# Changing a minibinder's interface with NAD-dependent protein deacetylase 3

The starting design was a helical minibinder of 70 residues that rested its second and third helices against the target, NAD-dependent protein deacetylase 3.

Target sequence: MLDSPTLDLLDSLRRTMAEKSFLVVTGAGISTASGIPDYRDKDGVRRGAQPMMYQEFVGNPAARQRYWARAMLGWPRISASQANAAHRALAALQAENLIKGLITQNVDALHTQAGSQDVIELHGSLHRVLCLDCQQRSDRTAIQEQMLAHNLYLADVHATQAPDGDTLLDPAYEAGFKVPECPHCQGKRLKPDVVFFGENVASHTAARATLSVEQAEGLLVVGTSLMAWSAFRLCKAMAEQGKPVIAINHGKTRADELLRMKIEAPCEQVLPWLAEQLITR

Starting design: NEEEEKMKKEAEEFLKEAKEGVELYKQGKLSRADFEKVVEKFNAQIDMYVDYIPDDELDSVETELKSLLR

Computed backbone of the complex, before any changes:
Amino acid sequence: MLDSPTLDLLDSLRRTMAEKSFLVVTGAGISTASGIPDYRDKDGVRRGAQPMMYQEFVGNPAARQRYWARAMLGWPRISASQANAAHRALAALQAENLIKGLITQNVDALHTQAGSQDVIELHGSLHRVLCLDCQQRSDRTAIQEQMLAHNLYLADVHATQAPDGDTLLDPAYEAGFKVPECPHCQGKRLKPDVVFFGENVASHTAARATLSVEQAEGLLVVGTSLMAWSAFRLCKAMAEQGKPVIAINHGKTRADELLRMKIEAPCEQVLPWLAEQLITR
Amino acid sequence: NEEEEKMKKEAEEFLKEAKEGVELYKQGKLSRADFEKVVEKFNAQIDMYVDYIPDDELDSVETELKSLLR
């Protein structure tokens, strides 16, 4: 339930959004109500073990084998995730031309599931797979079906999910795992279409994000601590243009000193309220 | 702990490498193509080390890289 001081801030945001076209940037906090863990706490501190590095994945067949074995077992939970009221609110606002566009740090594809169009997935998507041999992309569900067909010995294995959302699997099961093959070239070097540590954001994606910042009249940051520098750059670029940066986030953000306003409330309550007010007017 | 100290040391080397690339390019001792590789490496690795480097240092190096790349 939103308290009166929070509602006053939200009314100020609503009025600002009525006058200025805002670009929206989202992070993991918008998807926690969908059951997807946030890798950082409210102070921005990373939870759990260090993620796999791009160079290790590319250069080490055993690392790819470990990744795909765990990913196959973890996929049912990821694929069953449902967009929540916050995602649907942003889709509704976009459908009414009440936001300029949407950039997300998330890889869960829940904005698209909720009906958002032309979403800039800054860090890619778990719903796509990139072939490192031929550079073509495939649907993740098709790759899942192949892995299941080729690794029947795992049909009854129960994997444990770590607090950071990673799938835990006994290494003995990883050693026998048959990695997926590219449906286009039969190469065995498939990577999820997400940005790993040590990997650049795709140049086309970065260019789209930069253009969106240049074209918008303000930036609304939702559910992210902005600890990733690639996303924080968007806030800096907006502020350098003298345009407002506003956050809806429970906890610290890297951009706190740049914000015109900060609303510390659950985005799954705030965004539906905001959409109702803006759309019904 | 030992992992945190390792990351801090790696972050120091990351930042040092970027700063050295800036200085070499300004002195004319690094080709444009090699400088672009410095920028690419900085962008690829920055999120690994953001928790171990003060924001003002990262911003300063990034601003300088952008200025020289224009």

Helix 2 of the binder ran from the target's Phe197–Asn200 loop to the target helix bearing Trp229. The binder's Ile46, Val50, Leu58 and Glu62 gathered around that tryptophan, while acidic binder side chains paired with the target's Arg40, Arg233, Lys236 and Arg254.

All structures and binding effects described here were computed, not measured. Each mutant was made from, and compared with, the best design up to that point, called the working design.

## D47I

The D47I mutant's predicted grip on the target was far looser than before. In helix 2, the binder's Asp47 had lain against target Phe197 and Ala228 while hydrogen-bonding to Ser230 and the backbone of Trp229. An isoleucine side chain cannot form such bonds, which probably accounted for the loss, although the mutant could not be placed reliably enough to read its contacts. Asp47 was retained.

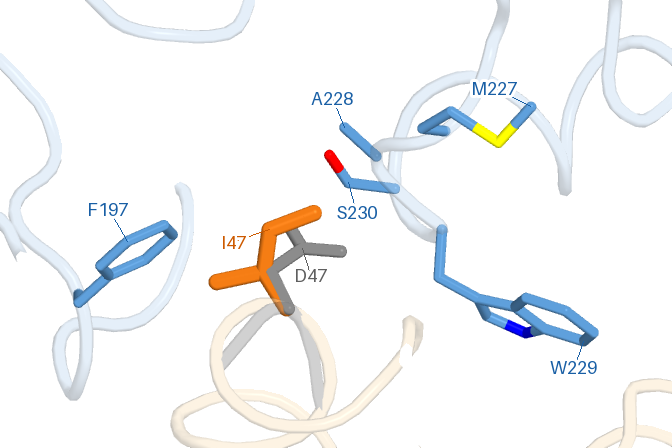
D47I laid onto the earlier design's pose, with the old side chain gray, the new one orange and target residues, including Phe197, Trp229 and Ser230, blue. Dashes in these pictures mark polar contacts in a single prediction; the text goes by what most predictions agree on, which may be fewer bonds.

## V50M

For the V50M mutant, the computed affinity declined. Val50, at the end of binder helix 2, had touched target Trp229, and methionine reached further to Met227, Ala228 and Arg254. However, binder Asp47 lost its hydrogen bond to target Ser230, and binder Met48 left target Phe197. The longer side chain may have won its contacts by displacing its neighbours, and it was not kept.

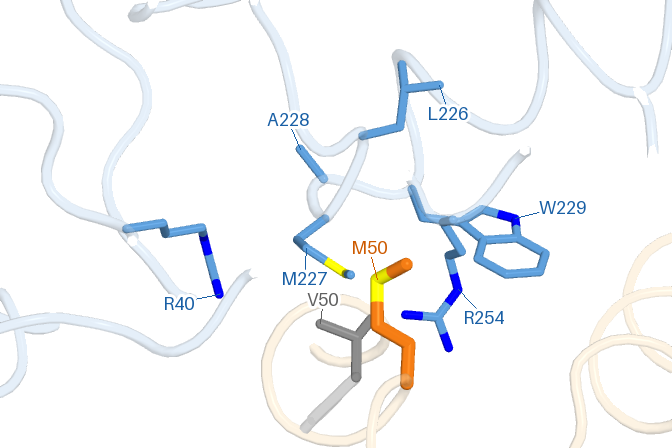
V50M beside target Met227, Ala228, Trp229 and Arg254.

## I46V

The I46V change was predicted to be roughly affinity-neutral. Valine, one carbon smaller, leaned from helix 2 onto target Trp229 as isoleucine had, suggesting that either branched hydrophobic side chain could serve. The working design kept Ile46.

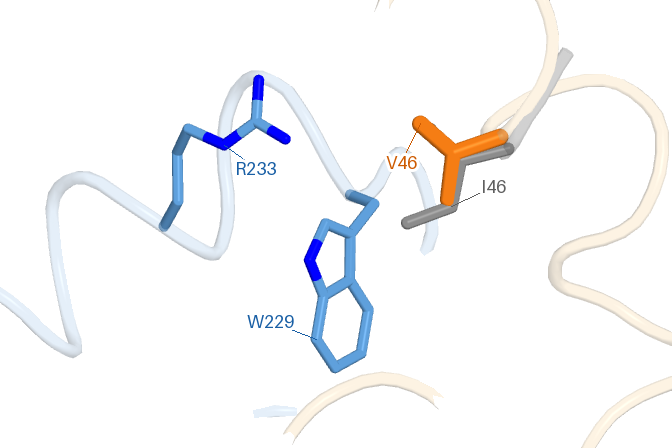
I46V beside target Trp229 and Arg233.

## A44H

The A44H mutant's modelled hold was looser than the working design's. Binder Ala44 had fitted closely against the target loop, making backbone hydrogen bonds to Gly198 and Asn200. Histidine lost these bonds and only grazed target Glu199 and Asn200, while binder Asp47 and Met48 came away from target Phe197. The ring seemed too bulky to let helix 2 approach the loop, and alanine stayed.

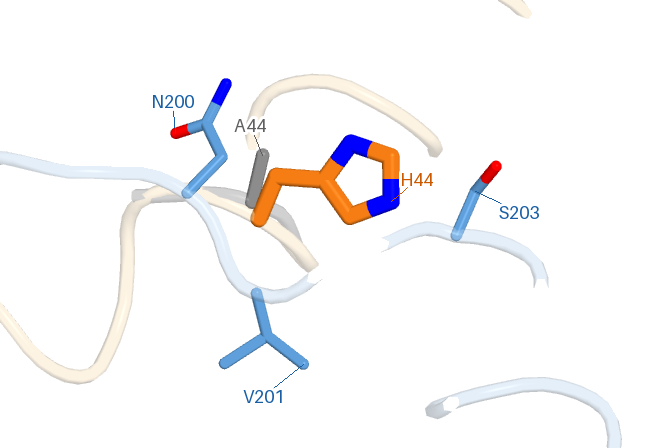
A44H near target Asn200, Val201 and Ser203, with the old binder laid onto the new pose.

## E3Q and L58G

With E3Q and L58G together, predicted affinity fell. In binder helix 1, Glu3 had only brushed target Gln50, and glutamine found no lasting partner. In helix 3, glycine gave up nearly all of Leu58's contact with target Trp229, and binder Glu62 lost its hydrogen bond to the same ring. Glycine removes hydrophobic surface and tends to destabilize helices, making it the likelier cause, but the changes were not separated. Neither was kept.

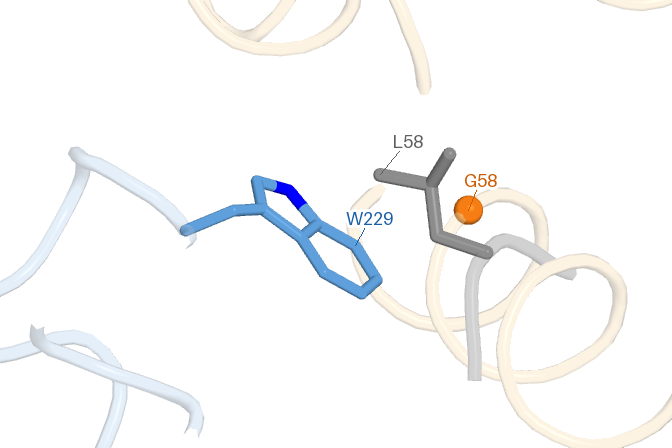
L58G beside target Trp229.

## F42Y and M48Y

The combination of F42Y and M48Y was computed to be affinity-enhancing. Both lay in helix 2, where position 42 remained in only marginal contact with target Arg233. Binder Met48 had rested on target Met53, Phe197 and Gly198; tyrosine kept the first two and added packing and a backbone hydrogen bond with target Gln50. A broad aromatic ring plausibly suited this largely hydrophobic patch, though a contribution from Tyr42 could not be excluded. Both changes entered the working design.

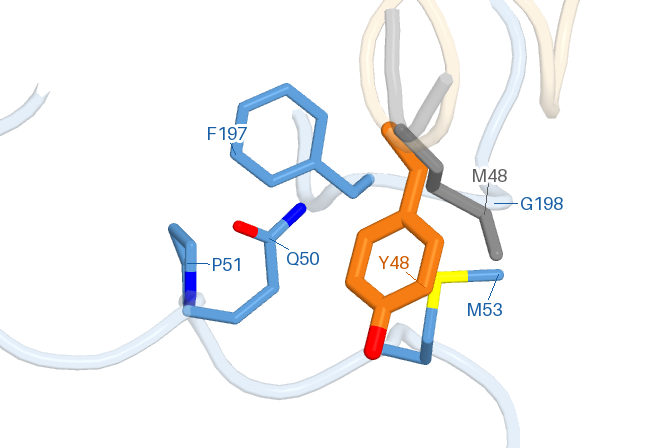
M48Y among target Gln50, Pro51, Met53 and Phe197.

## A44V and L58T

The mutant carrying A44V and L58T was predicted to grip far more loosely. Binder Val44 lost alanine's backbone bonds to target Gly198 and Asn200 and met Val201 instead, while binder Tyr48 parted from target Gln50. In helix 3, Thr58 still touched target Trp229 and added a hydrogen bond to it. The contacts suggested that branched valine had shifted helix 2, but either change could have contributed. Both were discarded.

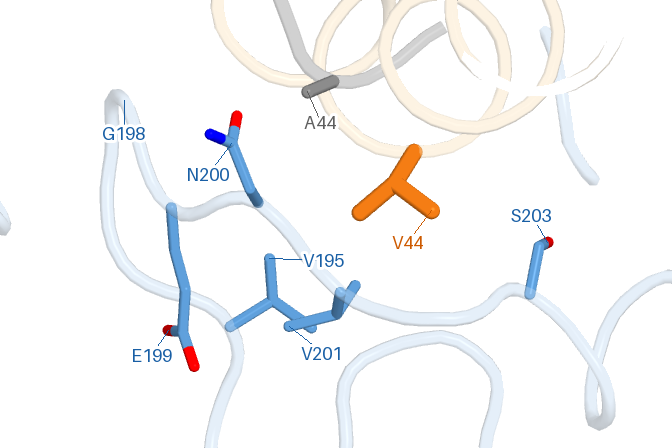
A44V near target Gly198, Glu199, Asn200 and Val201.

## Q45Y

For the Q45Y mutant, the modelled affinity improved. Gln45 in binder helix 2 had scarcely reached target Met53 and Gly198, whereas tyrosine settled against both. Covering this surface with a flat ring apparently outweighed the loss of the contacts that binder Met7 and Tyr48 had made with target Gln50. Tyr45 was carried forward.

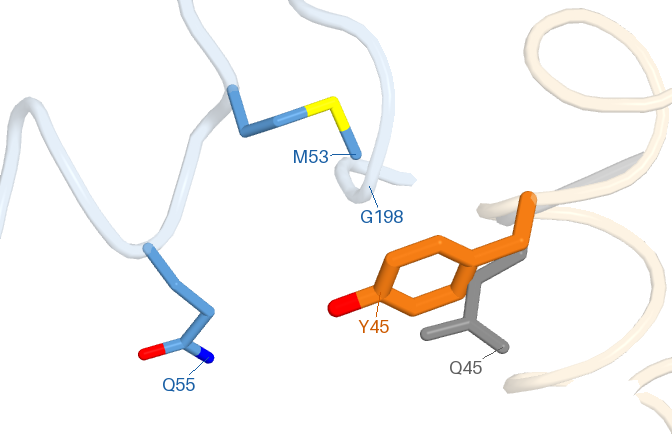
Q45Y beside target Met53, Gln55 and Gly198.

## A44K

The A44K change was predicted to be affinity-reducing. Lysine preserved alanine's backbone bond to target Gly198 and added contacts with Asn200. Elsewhere, backbone hydrogen bonds were lost between binder Glu40 and target Asn200, and between binder Asp47 and target Arg46. The flexible side chain seemed to fit only at some cost to the rest of helix 2, so Ala44 remained.

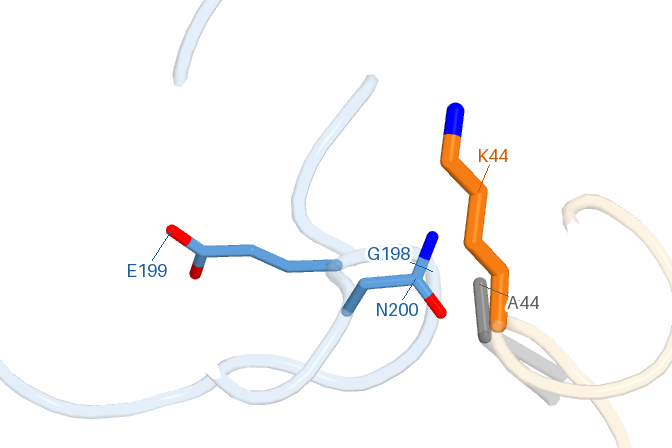
A44K beside target Gly198, Glu199 and Asn200.

## E40Y and Y45D

With E40Y and Y45D, both in helix 2, the computed grip slackened. Binder Tyr40 kept glutamate's backbone bond to target Asn200 and also leaned on that residue. Binder Asp45, however, made little contact with target Met53 and Gly198, which tyrosine had covered. A short, charged side chain was probably a poor match there, although its effect was not isolated. The working design was unchanged.

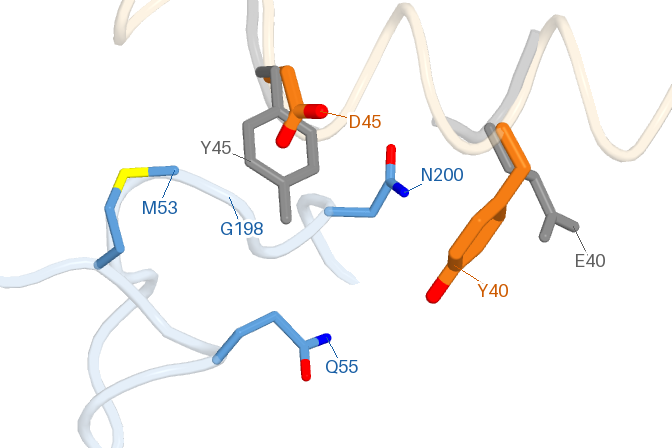
Y45D and E40Y with target Met53, Gln55, Gly198 and Asn200.

## V50S

For the V50S mutant, predicted affinity rose. Serine maintained valine's contact with target Trp229 and added hydrogen bonds to target Arg254 and the backbone of Met227. Binder Tyr48 also gained a hydrogen bond to target Gln50. Set beside the methionine result, this suggested a site with limited room and polar partners that a small hydroxyl-bearing residue could satisfy. Ser50 joined the working design.

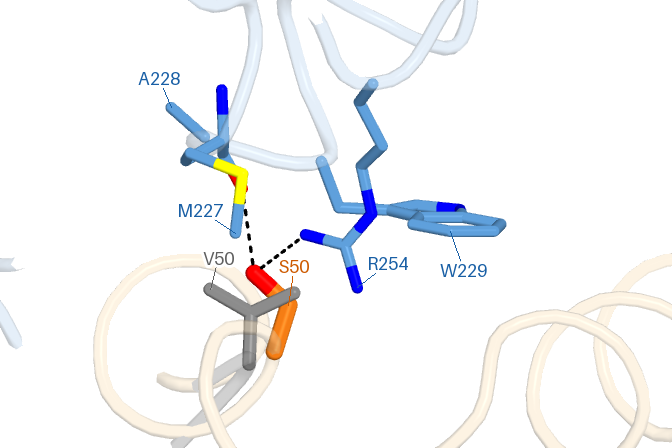
V50S among target Met227, Ala228, Trp229 and Arg254.

## E62R

The E62R change was modelled as strongly affinity-reducing. In binder helix 3, Glu62 had formed a hydrogen bond with target Trp229 and a salt bridge with Arg233. Arginine still lay against the tryptophan and paired with target Glu240, but both earlier bonds vanished, as did the bond from binder Asn43 to target Arg233. A positive charge near the target's Arg233 and Lys236 probably cost more than the new salt bridge returned. Glu62 was retained.

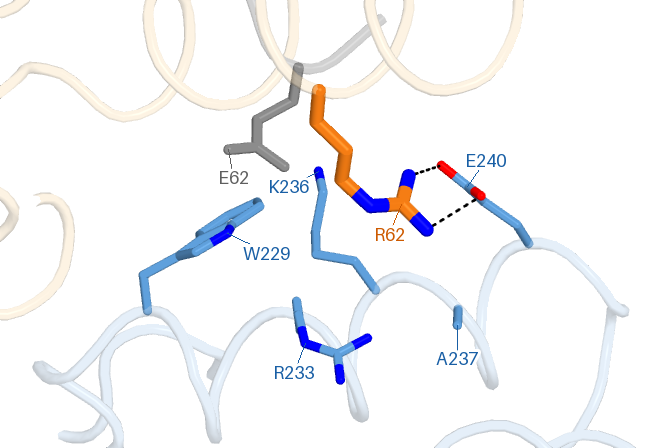
E62R near target Trp229, Arg233, Lys236 and Glu240.

## Y48F

The Y48F mutant's expected grip was neither appreciably tighter nor looser than before. Phenylalanine lost tyrosine's hydrogen bond to target Gln50, but still covered Pro51, Met53 and Phe197 and now also rested against Arg46 and Gln50. The ring therefore appeared to matter more than the hydroxyl. The working design kept Tyr48.

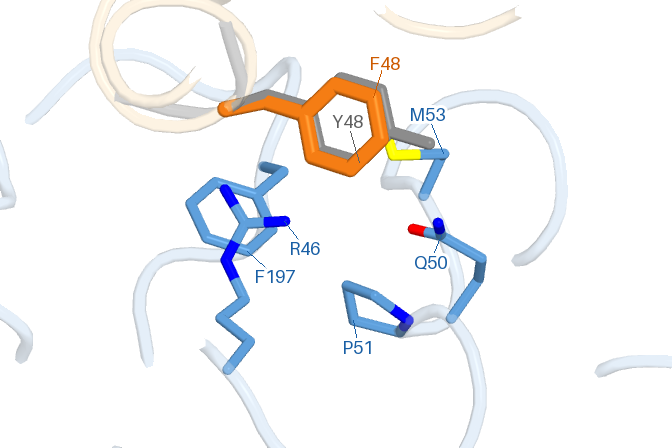
Y48F among target Arg46, Gln50, Pro51, Met53 and Phe197.

## A44V

For A44V alone, the computed affinity declined. Valine stayed against target Gly198, Glu199 and Asn200, but without alanine's backbone hydrogen bonds, perhaps because its branch held helix and loop apart. The decline was smaller than when L58T had accompanied it, though the working design had also changed in between. Valine was not adopted.

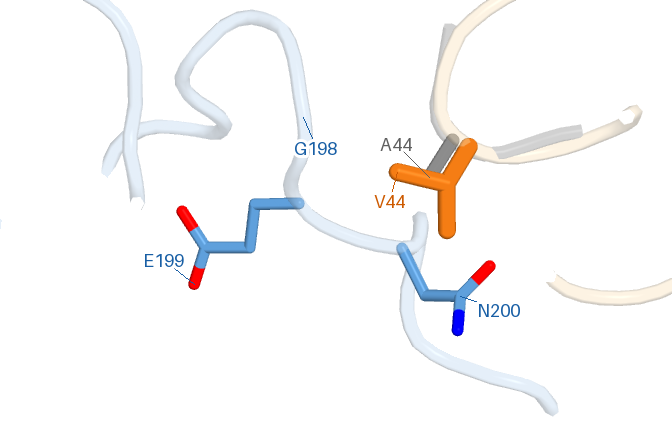
A44V beside target Gly198, Glu199 and Asn200.

## The final design: F42Y, Q45Y, M48Y and V50S

The best design was the one reached with V50S. It was predicted to bind far better than the starting design, and its interface was modelled with confidence.

Final design: NEEEEKMKKEAEEFLKEAKEGVELYKQGKLSRADFEKVVEKYNAYIDYYSDYIPDDELDSVETELKSLLR

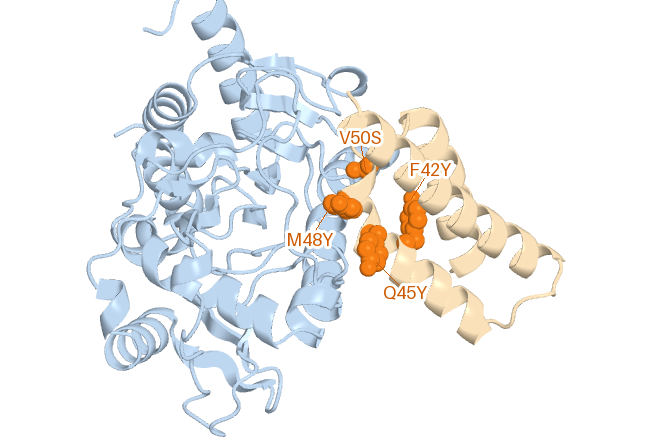
The whole final complex, with the target pale blue, the binder pale orange and side chains that differ from the start shown as orange spheres.

## What the predictions favored

The predictions favored a binder whose helix 2 lay close enough to bond through its backbone to target Gly198 and Asn200. Alanine at binder position 44 suited this approach better than histidine, lysine or valine. Aromatic rings were favored around target Met53, with tyrosine at binder position 45 and either tyrosine or phenylalanine at 48. The separate value of binder Tyr42 remained unknown.

Around target Trp229, the favored binder combined hydrophobic cover, from isoleucine or valine at 46 and leucine at 58, with well-placed polar groups: aspartate at 47, serine at 50 and glutamate at 62. The changes to avoid were added bulk at 44, a hydrophobic replacement at 47, a long side chain at 50 and a positive charge at 62. Aspartate at 45 and smaller residues at 58 were also suspect, though tested only alongside other changes. New contacts tended to help predicted binding when they left the hydrogen bonds of binder Ala44, Asp47 and Glu62 intact.